# Designing a nanobody against the Hpt domain-containing protein from Hoeflea

## The starting design and how it sits

Our target was an Hpt domain-containing protein from Hoeflea, possibly one domain of a longer chain. The binder was a nanobody of 126 residues, numbered here sequentially along the chain. Every structure and every outcome below was computed, not measured, so take them as likely but unverified.

Target sequence: MASQPKSVDKLDQLPDEAQNRIAQLRLLFVARCKENLIQIRQVLDDRAAANGPMTQDPSLIKLAHSLAGASAIFGYKDLGRTAFKLESTLREVNYPEADFTQAVEDLIEQLTALD

Starting binder sequence: EVQLQASGGGLVQAGGSLRLSCAASGRTSLISVIAWFRQAPGKEREFVTAIGWFSGKTSYTDSVKGRFTISRDNAKNTVYLEMNSLKPEDTAVYYCATTRIGSSNRLSNDLQADYWGQGTQVTVSS

Co-folded model of the target and the binder:
């Protein structure tokens, strides 16, 4: 089951125009997540191909940070937690490779399944 | 859970051409970089070329630059190796391999790819 937003009970109490606008913003968020998935995969390709130090971590941190914040706003709790985990791992000095690999795989799987 | 299937090998005369294919199946969402390695009889396996699955960026070992071209078709989950101006020293079993997305393995310096295909024999006669 792909991640779905959890609406608060009060959403149905809003005027129809506000409900429609919130639904539109949620669709835009999902579209942006799919764009971010493409960006993340390209950064990871570059990271895997590089012969020098890991230079792509600032790009990953920025993407993860943005996803964590926006996911919380739209009620995508698992996606937000996963994105936060990746960001937190990347900000650690000498983070464990296994933690990075797991966080990346979890994020990619959730973004791939997102509807 | 990624499977790789290499094909297209054969016998050609020096100066000839071959096209190898590496088809990926299974959890292809976990693929990052696909590379070709080769192993001649009695020799260690060596890196030949690689392509980023999503970035399209390529790298080549010096001995094949200008003669070999790697490309990808993500819709078919397949990577191709065009080998031109083949020499007897290109004779080897060719393997395709990939890194798992998020892995710290580096294909240009590392024989520790996460998934390996079965090899395909290339024989170049003089």
């Amino acid at each position: 089951m792909a991640s779905q937003p959890k609406s608060v009970d009060k959403l149905d109490q809003l005027p129809d125009e506000a409900q429609n606008r919130i639904a539109q913003l949620r669709l835009l968020f999902v579209a942006r997540c799919k764009e971010n998935l493409i960006q993340i995969r390209q950064v990871l390709d570059d990271r895997a191909a590089a012969n020098g130090p890991m230079t792509q971590d600032p790009s990953l941190i920025k993407l993860a940070h943005s996803l964590a914040g926006a996911s919380a706003i739209f009620g995508y709790k698992d996606l937000g937690r996963t994105a936060f985990k990746l960001e937190s791992t990347l900000r650690e000095v000498n983070y464990p490779e296994a933690d990075f690999t797991q966080a990346v795989e979890d994020l990619i799987e959730q973004l791939t399944a997102l509807d | 859970e990624v499977q790789l299937q290499a094909s297209g090998g054969g016998l050609v005369q020096a100066g000839g051409s071959l096209r190898l294919s590496c088809a990926a199946s299974g959890r292809t969402s976990l693929i990052s970089v696909i590379a070709w390695f080769r192993q001649a009889p009695g020799k260690e396996r060596e890196f030949v070329t690689a392509i980023g699955w999503f970035s399209g960026k390529t790298s080549y070992t010096d001995s094949v630059k200008g003669r070999f071209t790697i490309s990808r078709d993500n819709a078919k989950n397949t990577v191709y190796l065009e080998m031109n101006s083949l020499k007897p020293e290109d004779t080897a079993v060719y393997y395709c391999a990939t890194t798992r997305i998020g892995s710290s393995n580096r294909l240009s310096n590392d024989l520790q790819a996460d998934y390996w295909g079965q090899g395909t024999q290339v024989t170049v006669s003089s």

In the model, the nanobody lay across two helical stretches of the target, residues 41 to 49 and 97 to 109, and the loop at 50 to 54. From CDR1, the binder's Arg27 formed a salt bridge with the target's Glu109, and Ser32 hydrogen-bonded to Asp45. In CDR2, Trp53, Phe54 and Ser55 all made backbone hydrogen bonds to Asp45, while Lys57 paired with Asp46. CDR3 supplied the rest: Arg100 on Glu105, Ile101 among Arg41, Leu44 and Ile108, Ser104 on Glu97, and Arg106 reaching the loop at Ala50 and Gly52.

Each trial changed two binder residues in the template, meaning the best design so far.

## Trial 1: Ser55 to Asp and Gly102 to Gln

In the template, Ser55 packed against the target's Asp45 and bonded to it through its backbone. Gly102, in CDR3, made a backbone hydrogen bond to Thr101.

The Ser55 to Asp and Gly102 to Gln change was predicted to hurt binding, by a plain margin, and the template stayed. The variant could not be placed reliably, so its new contacts are unknown. One likely factor is charge: Asp55 would bring a second negative group up to Asp45.

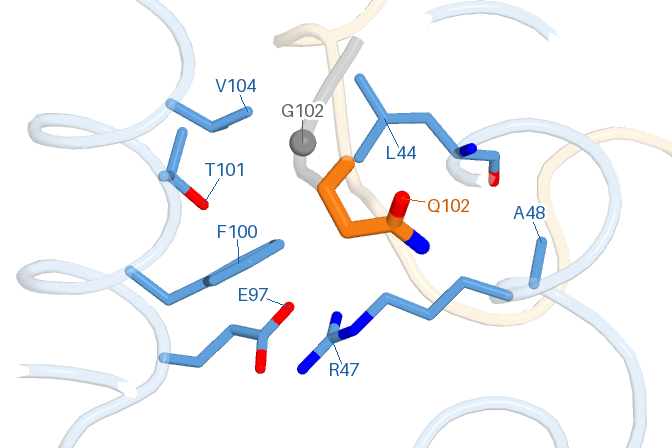
Close-up of Gly102 to Gln, with the old side chain in gray, the new one in orange and target residues, including Thr101 and Glu97, in blue. Dashes in these pictures mark polar contacts in a single prediction; the text follows the consensus of the predictions, so the two can differ.

## Trial 2: Trp53 to Ser and Phe54 to Ile

Both residues sit in CDR2. Trp53 touched Asp45 by a backbone hydrogen bond; Phe54 did the same and also packed on Arg41, Gln42 and Asp45.

Trp53 to Ser with Phe54 to Ile was predicted to weaken binding to the target by a large margin, so the template was kept. Again the model offered no dependable pose. Both substitutions removed an aromatic ring, which may have cost contact surface, but the pair cannot be separated.

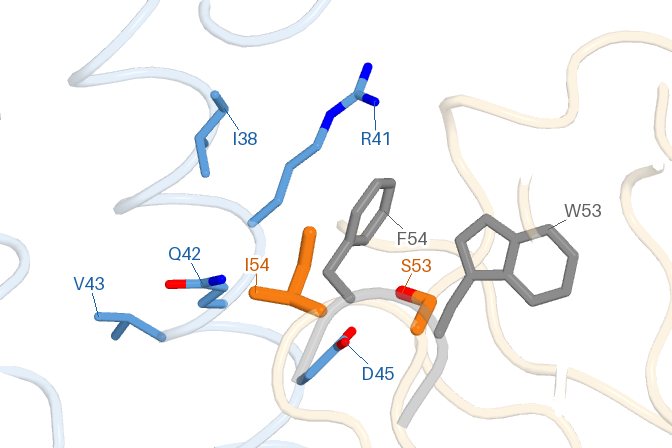
Close-up of Phe54 to Ile and Trp53 to Ser, laid onto the earlier design's pose, near target residues Arg41, Gln42 and Asp45.

## Trial 3: Phe54 to Lys and Arg106 to Gln

Phe54 came up again, with the same packing on Arg41, Gln42 and Asp45. Its partner, Arg106 in CDR3, packed on Ala48 and Ala50, and its side chain hydrogen-bonded to the backbone of Ala50 and Gly52.

In terms of binding, Phe54 to Lys with Arg106 to Gln was a large predicted step backward from the template, which went forward unchanged. The new contacts could not be read with any trust. Lys54 would put a positive charge near the target's Arg41, a plausible penalty.

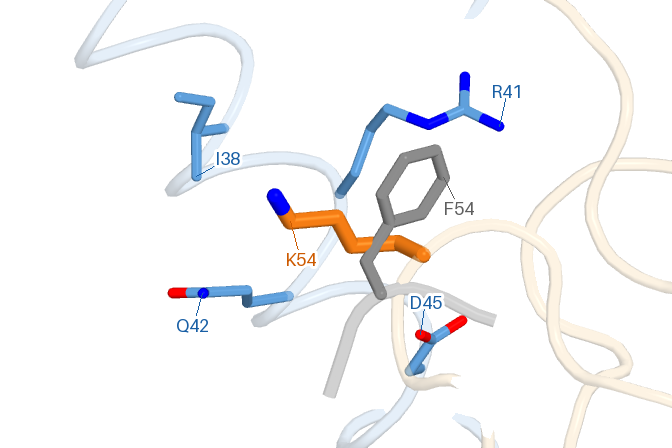
Close-up of Phe54 to Lys, with target residues Arg41, Gln42 and Asp45 drawn.

## Trial 4: Ser103 to Phe and Ser104 to Leu

These are neighbors in CDR3. Ser103 only grazed Glu97 and Thr101. Ser104 was busier, packing on Glu97 and hydrogen-bonding to it through both backbone and side chain.

The Ser103 to Phe and Ser104 to Leu change was predicted to hurt binding plainly, and we kept the template. No reliable placement emerged. Leu104 cannot form a side-chain hydrogen bond, so a polar partner for Glu97 was probably lost.

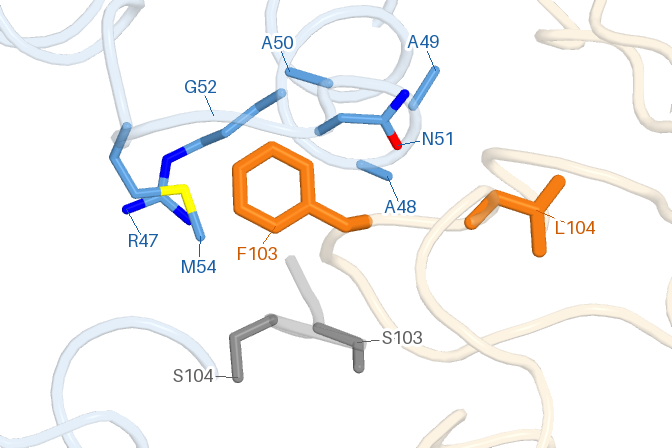
Close-up of Ser104 to Leu and Ser103 to Phe, laid onto the earlier design's pose, near target residues Arg47, Ala48 and Met54.

## Trial 5: Lys57 to Arg and Ser104 to Asp

Lys57, in CDR2, held a salt bridge with the target's Asp46. Ser104 still had its packing and hydrogen bonds on Glu97.

Lys57 to Arg with Ser104 to Asp was predicted to weaken binding to the target, again plainly, and the template stood. The pose was too uncertain to interpret. Arg57 keeps the positive charge, whereas Asp104 would set negative against negative at Glu97, so the second substitution is the likelier problem, though not a proven one.

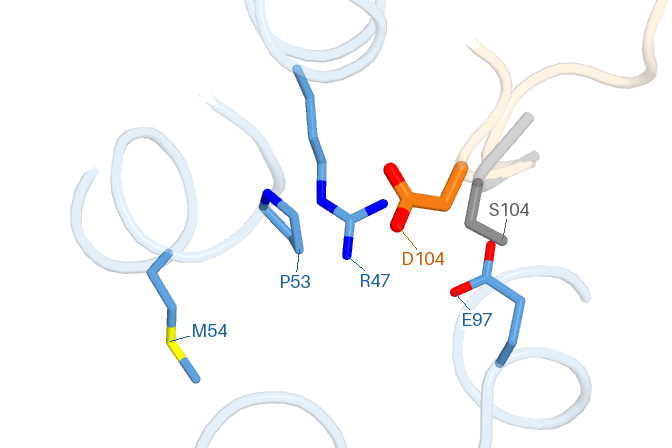
Close-up of Ser104 to Asp, with target residues Arg47, Met54 and Glu97 drawn.

## Trial 6: Gly102 to Trp and Ser103 to Leu

Gly102 gave its backbone hydrogen bond to Thr101, and Ser103 lightly touched Glu97 and Thr101.

In terms of binding, Gly102 to Trp with Ser103 to Leu was a predicted step backward from the template, and a large one; nothing was carried forward. The variant's contacts could not be resolved. Both new side chains are much bigger, and crowding is a reasonable guess.

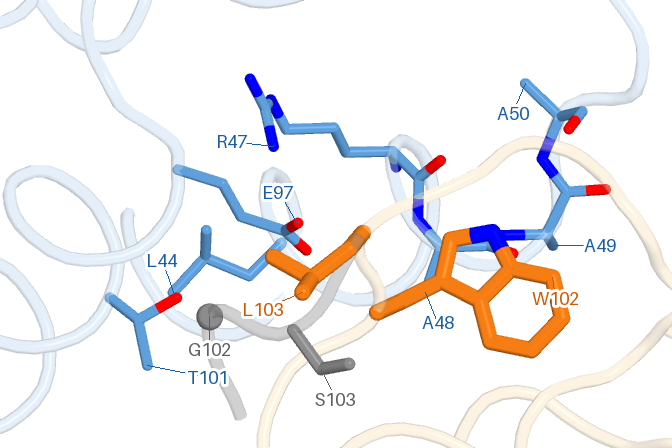
Close-up of Gly102 to Trp and Ser103 to Leu, laid onto the earlier design's pose, near target residues Arg47, Glu97 and Thr101.

## Trial 7: Ser29 to Gln and Ser55 to Tyr

Ser29, in CDR1, lightly touched Arg41 and Ile108. Ser55 packed on Asp45 and held its backbone hydrogen bond there.

The Ser29 to Gln and Ser55 to Tyr change was predicted to hurt binding badly, leaving the template in place. There was no pose worth reading. Tyr55 is far larger than serine, which may not suit a spot already close to Asp45.

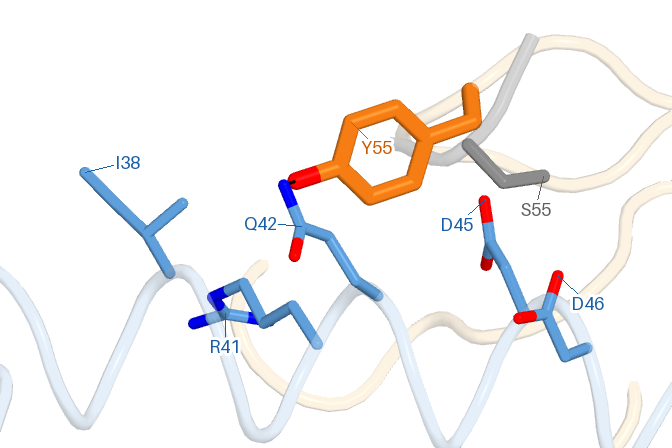
Close-up of Ser55 to Tyr, with target residues Gln42, Asp45 and Asp46 drawn.

## Trial 8: Arg100 to His and Ile101 to Val

Both lie in CDR3. Arg100 packed on Glu105 and formed a salt bridge with it, and Ile101 packed on Arg41, Leu44 and Ile108.

Arg100 to His with Ile101 to Val was predicted to strengthen binding to the target by a plain margin, and the pair became the new template. His100 still packed on Glu105, now with a hydrogen bond in place of the salt bridge. Val101 packed on Val104 and Ile108, and Ile31 gained a backbone hydrogen bond to Arg41. The contacts alone do not explain the gain, though both replacements kept a suitable character: polar by Glu105, nonpolar by Ile108.

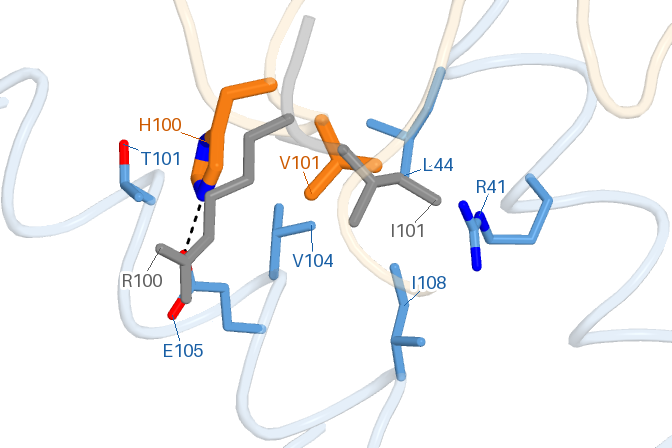
Close-up of Ile101 to Val and Arg100 to His, with target residues Val104, Glu105 and Ile108 drawn.

## Trial 9: Ser29 to Glu and Leu107 to Asn

In the new template, Ser29 made a backbone hydrogen bond to Arg41. Leu107, late in CDR3, only brushed Ala48.

In terms of binding, Ser29 to Glu with Leu107 to Asn was a plain predicted improvement over the template, and both substitutions were carried forward. Glu29 kept the backbone bond, while Asn107 had no steady contact. Nearby, Asn105 gained a side-chain hydrogen bond to Ala48's backbone, and Arg106 swapped its contacts with Ala50 and Gly52 for Tyr95's backbone. A negative charge near Arg41 probably suited the site.

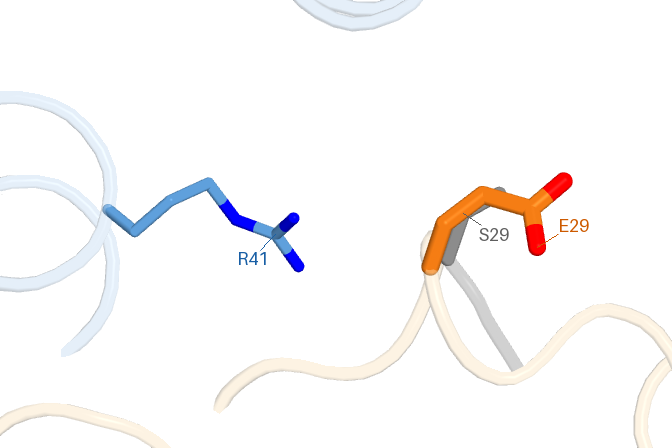
Close-up of Ser29 to Glu, with target residue Arg41 drawn.

## Trial 10: Glu29 to Ser and Arg106 to Tyr

The first substitution undid part of the last trial. Glu29 had its backbone hydrogen bond to Arg41; Arg106 packed on Met54 and Tyr95 and hydrogen-bonded to Tyr95's backbone.

The Glu29 to Ser and Arg106 to Tyr change was predicted to hurt binding by a large margin, so the template was retained. Its pose was not trustworthy. Losing the negative charge near Arg41 may have contributed, but Arg106 changed too.

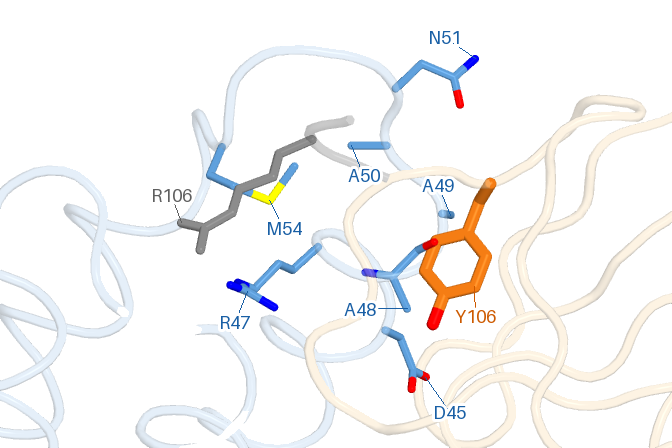
Close-up of Arg106 to Tyr, laid onto the earlier design's pose, near target residues Ala48, Ala50 and Met54.

## Trial 11: Ser32 to Arg and Ser55 to Leu

The side chain of Ser32 hydrogen-bonded to Asp45 and to Leu44's backbone. Ser55 packed on Gln42 and Asp45, with its usual backbone bond to Asp45.

Ser32 to Arg with Ser55 to Leu was predicted to weaken binding to the target greatly, and the template remained. No new contacts could be assigned. Leu55 would place a greasy side chain beside charged Asp45, a likely mismatch.

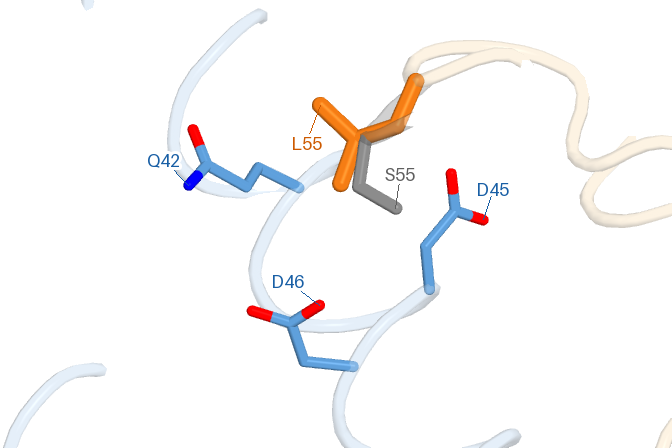
Close-up of Ser55 to Leu, with target residues Gln42, Asp45 and Asp46 drawn.

## Trial 12: Gly52 to Tyr and His100 to Asn

Gly52, in CDR2, just grazed Asp45. His100 packed on Glu105 and hydrogen-bonded to it.

In terms of binding, Gly52 to Tyr with His100 to Asn was a predicted step backward from the template, by a large margin, and was dropped. The model could not settle the variant's position. Tyr52 adds a great deal of bulk where there had been no side chain, so crowding is again a fair suspicion.

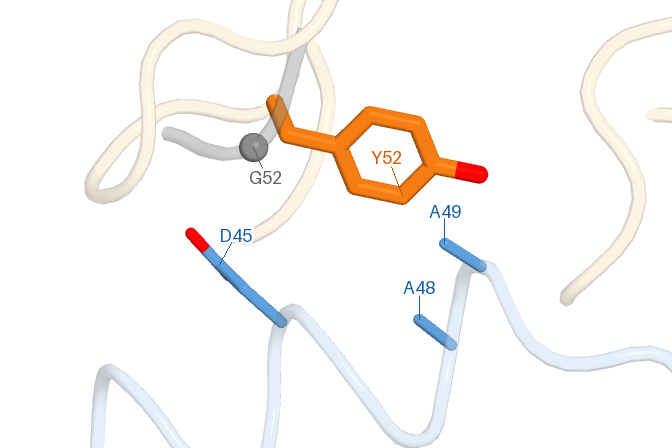
Close-up of Gly52 to Tyr, with target residues Asp45, Ala48 and Ala49 drawn.

## Trial 13: Ser104 to Arg and Asn107 to Val

By now Ser104 packed on Met54 and made a backbone hydrogen bond to Glu97. Asn107 had no steady contact with the target.

The Ser104 to Arg and Asn107 to Val change was predicted to help binding plainly, and it became the template. Arg104 kept the backbone bond, packed on Glu97 and added a side-chain hydrogen bond to Tyr95's backbone. Val107 paired backbone to backbone with Ala48. Some contacts elsewhere were lost, including Ser32's hydrogen bond to Asp45. Arginine's positive charge probably suited Glu97.

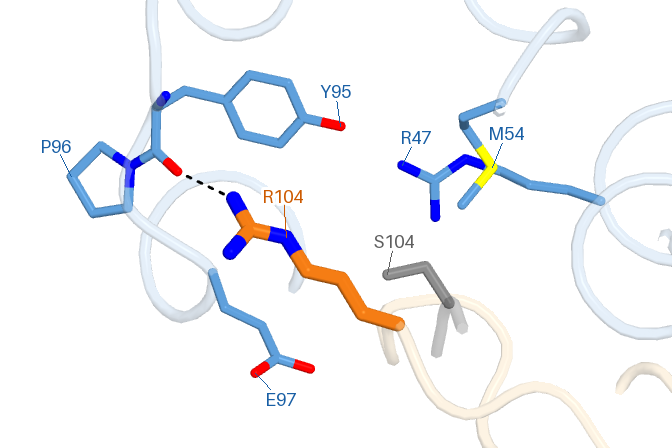
Close-up of Ser104 to Arg, with target residues Met54, Tyr95 and Glu97 drawn.

## Trial 14: Val33 to Ile and Thr99 to Lys

Val33, in CDR1, packed on Asp45 and Ala48, and Thr99 at the start of CDR3 packed on Ala48.

Val33 to Ile with Thr99 to Lys was predicted to weaken binding to the target by a large margin, so the template held. Ile33 shifted to Ala48 and Ala49, and Lys99 stayed on Ala48. Arg106 lost its packing on Ala48 and its hydrogen bond to Gly52's backbone. A charged lysine against small, nonpolar Ala48 may be part of the cost.

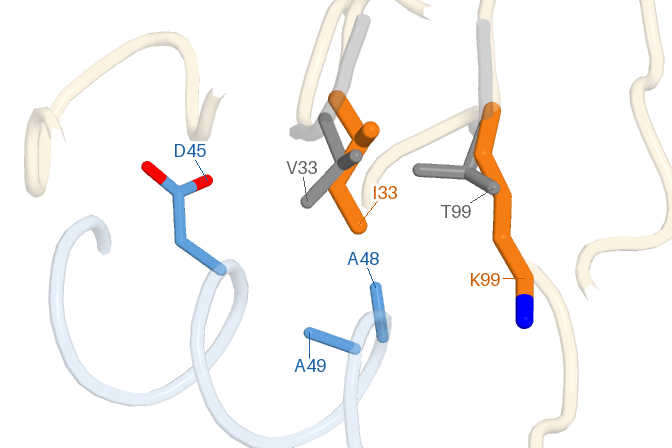
Close-up of Val33 to Ile and Thr99 to Lys, with target residues Asp45, Ala48 and Ala49 drawn.

## Trial 15: Ser32 to Gly and Arg104 to Ser

Ser32 packed on Asp45. Arg104 had its packing and backbone bond on Glu97, plus its side-chain bond to Tyr95's backbone.

In terms of binding, Ser32 to Gly with Arg104 to Ser was a large predicted step backward from the template, which we kept. Gly32 hardly met Asp45, and Ser104 retained only the packing on Glu97. Leu30, Ser103 and Arg106 each lost a contact as well. Removing the positive charge beside Glu97 likely mattered.

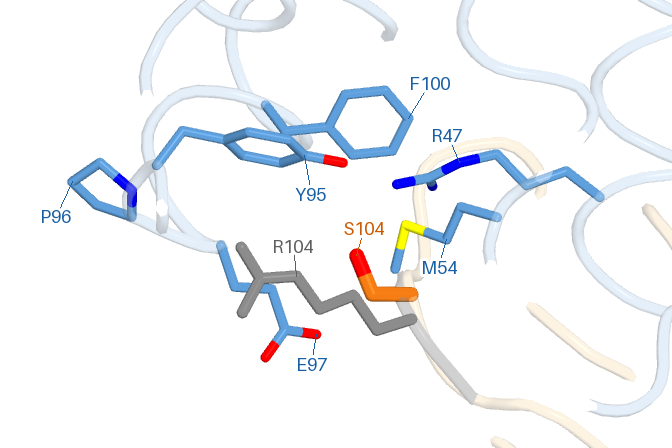
Close-up of Arg104 to Ser, with target residues Met54, Tyr95 and Glu97 drawn.

## Trial 16: Glu29 to Gln and Phe54 to Leu

Glu29 made its backbone hydrogen bond to Arg41. Phe54 packed on Arg41 and bonded through its backbone to Asp45.

The Glu29 to Gln and Phe54 to Leu change was predicted to hurt binding by a large margin, and the template survived. Yet both new residues kept those contacts. Ser32 even gained hydrogen bonds, while Arg104 lost its backbone bond to Glu97. The contacts do not account for so large a drop; lost charge at 29 and a lost ring at 54 are possible reasons.

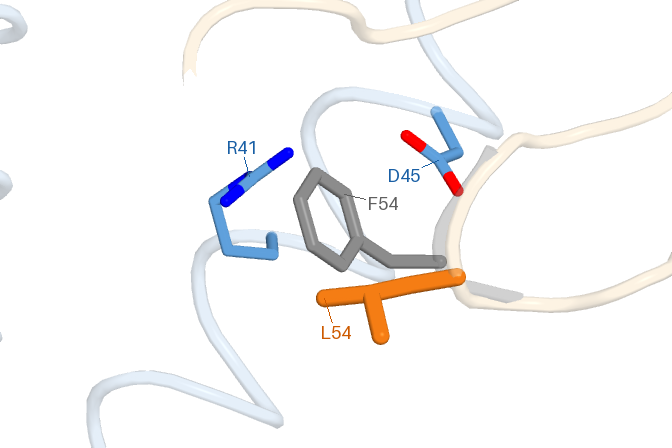
Close-up of Phe54 to Leu, with target residues Arg41 and Asp45 drawn.

## The design that came out ahead

The best design was the template set in trial 13. It carried Glu29, His100, Val101, Arg104 and Val107, and was predicted to be far better than the start, with moderate confidence in its interface.

Final binder sequence: EVQLQASGGGLVQAGGSLRLSCAASGRTELISVIAWFRQAPGKEREFVTAIGWFSGKTSYTDSVKGRFTISRDNAKNTVYLEMNSLKPEDTAVYYCATTHVGSRNRVSNDLQADYWGQGTQVTVSS

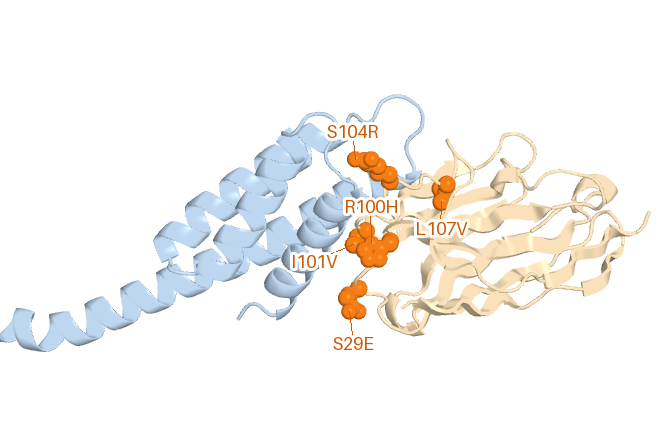
The whole final complex, with the target in pale blue, the binder in pale orange and the side chains that differ from the start as orange spheres.

## What this target wants from a binder

The predictions favored matching charge along the target's helices. Near Glu97, position 104 did best with a positive arginine; leucine, aspartate and a return to serine all came in losing pairs. Near Arg41, position 29 favored glutamate over serine or glutamine. At Glu105, position 100 favored histidine, with arginine and asparagine both in weaker designs. Lys57 faced Asp46, but its one replacement, arginine, was never tested alone.

Around Asp45, the predictions favored a small serine at 55 and an aromatic phenylalanine at 54. Aspartate, tyrosine and leucine failed to improve on the first, as did isoleucine, lysine and leucine on the second. Gly52 and Gly102 are best left without side chains, and Arg106 is best kept for its reach to the loop. Next to Ala48, valine at 33 and threonine at 99 looked safer than isoleucine and lysine together.

What to avoid, then, is negative charge beside Asp45 or Glu97, positive charge beside Arg41, and bulk at the glycines. Because substitutions always came in pairs, each of these lessons is a lean in the predictions, not an isolated effect.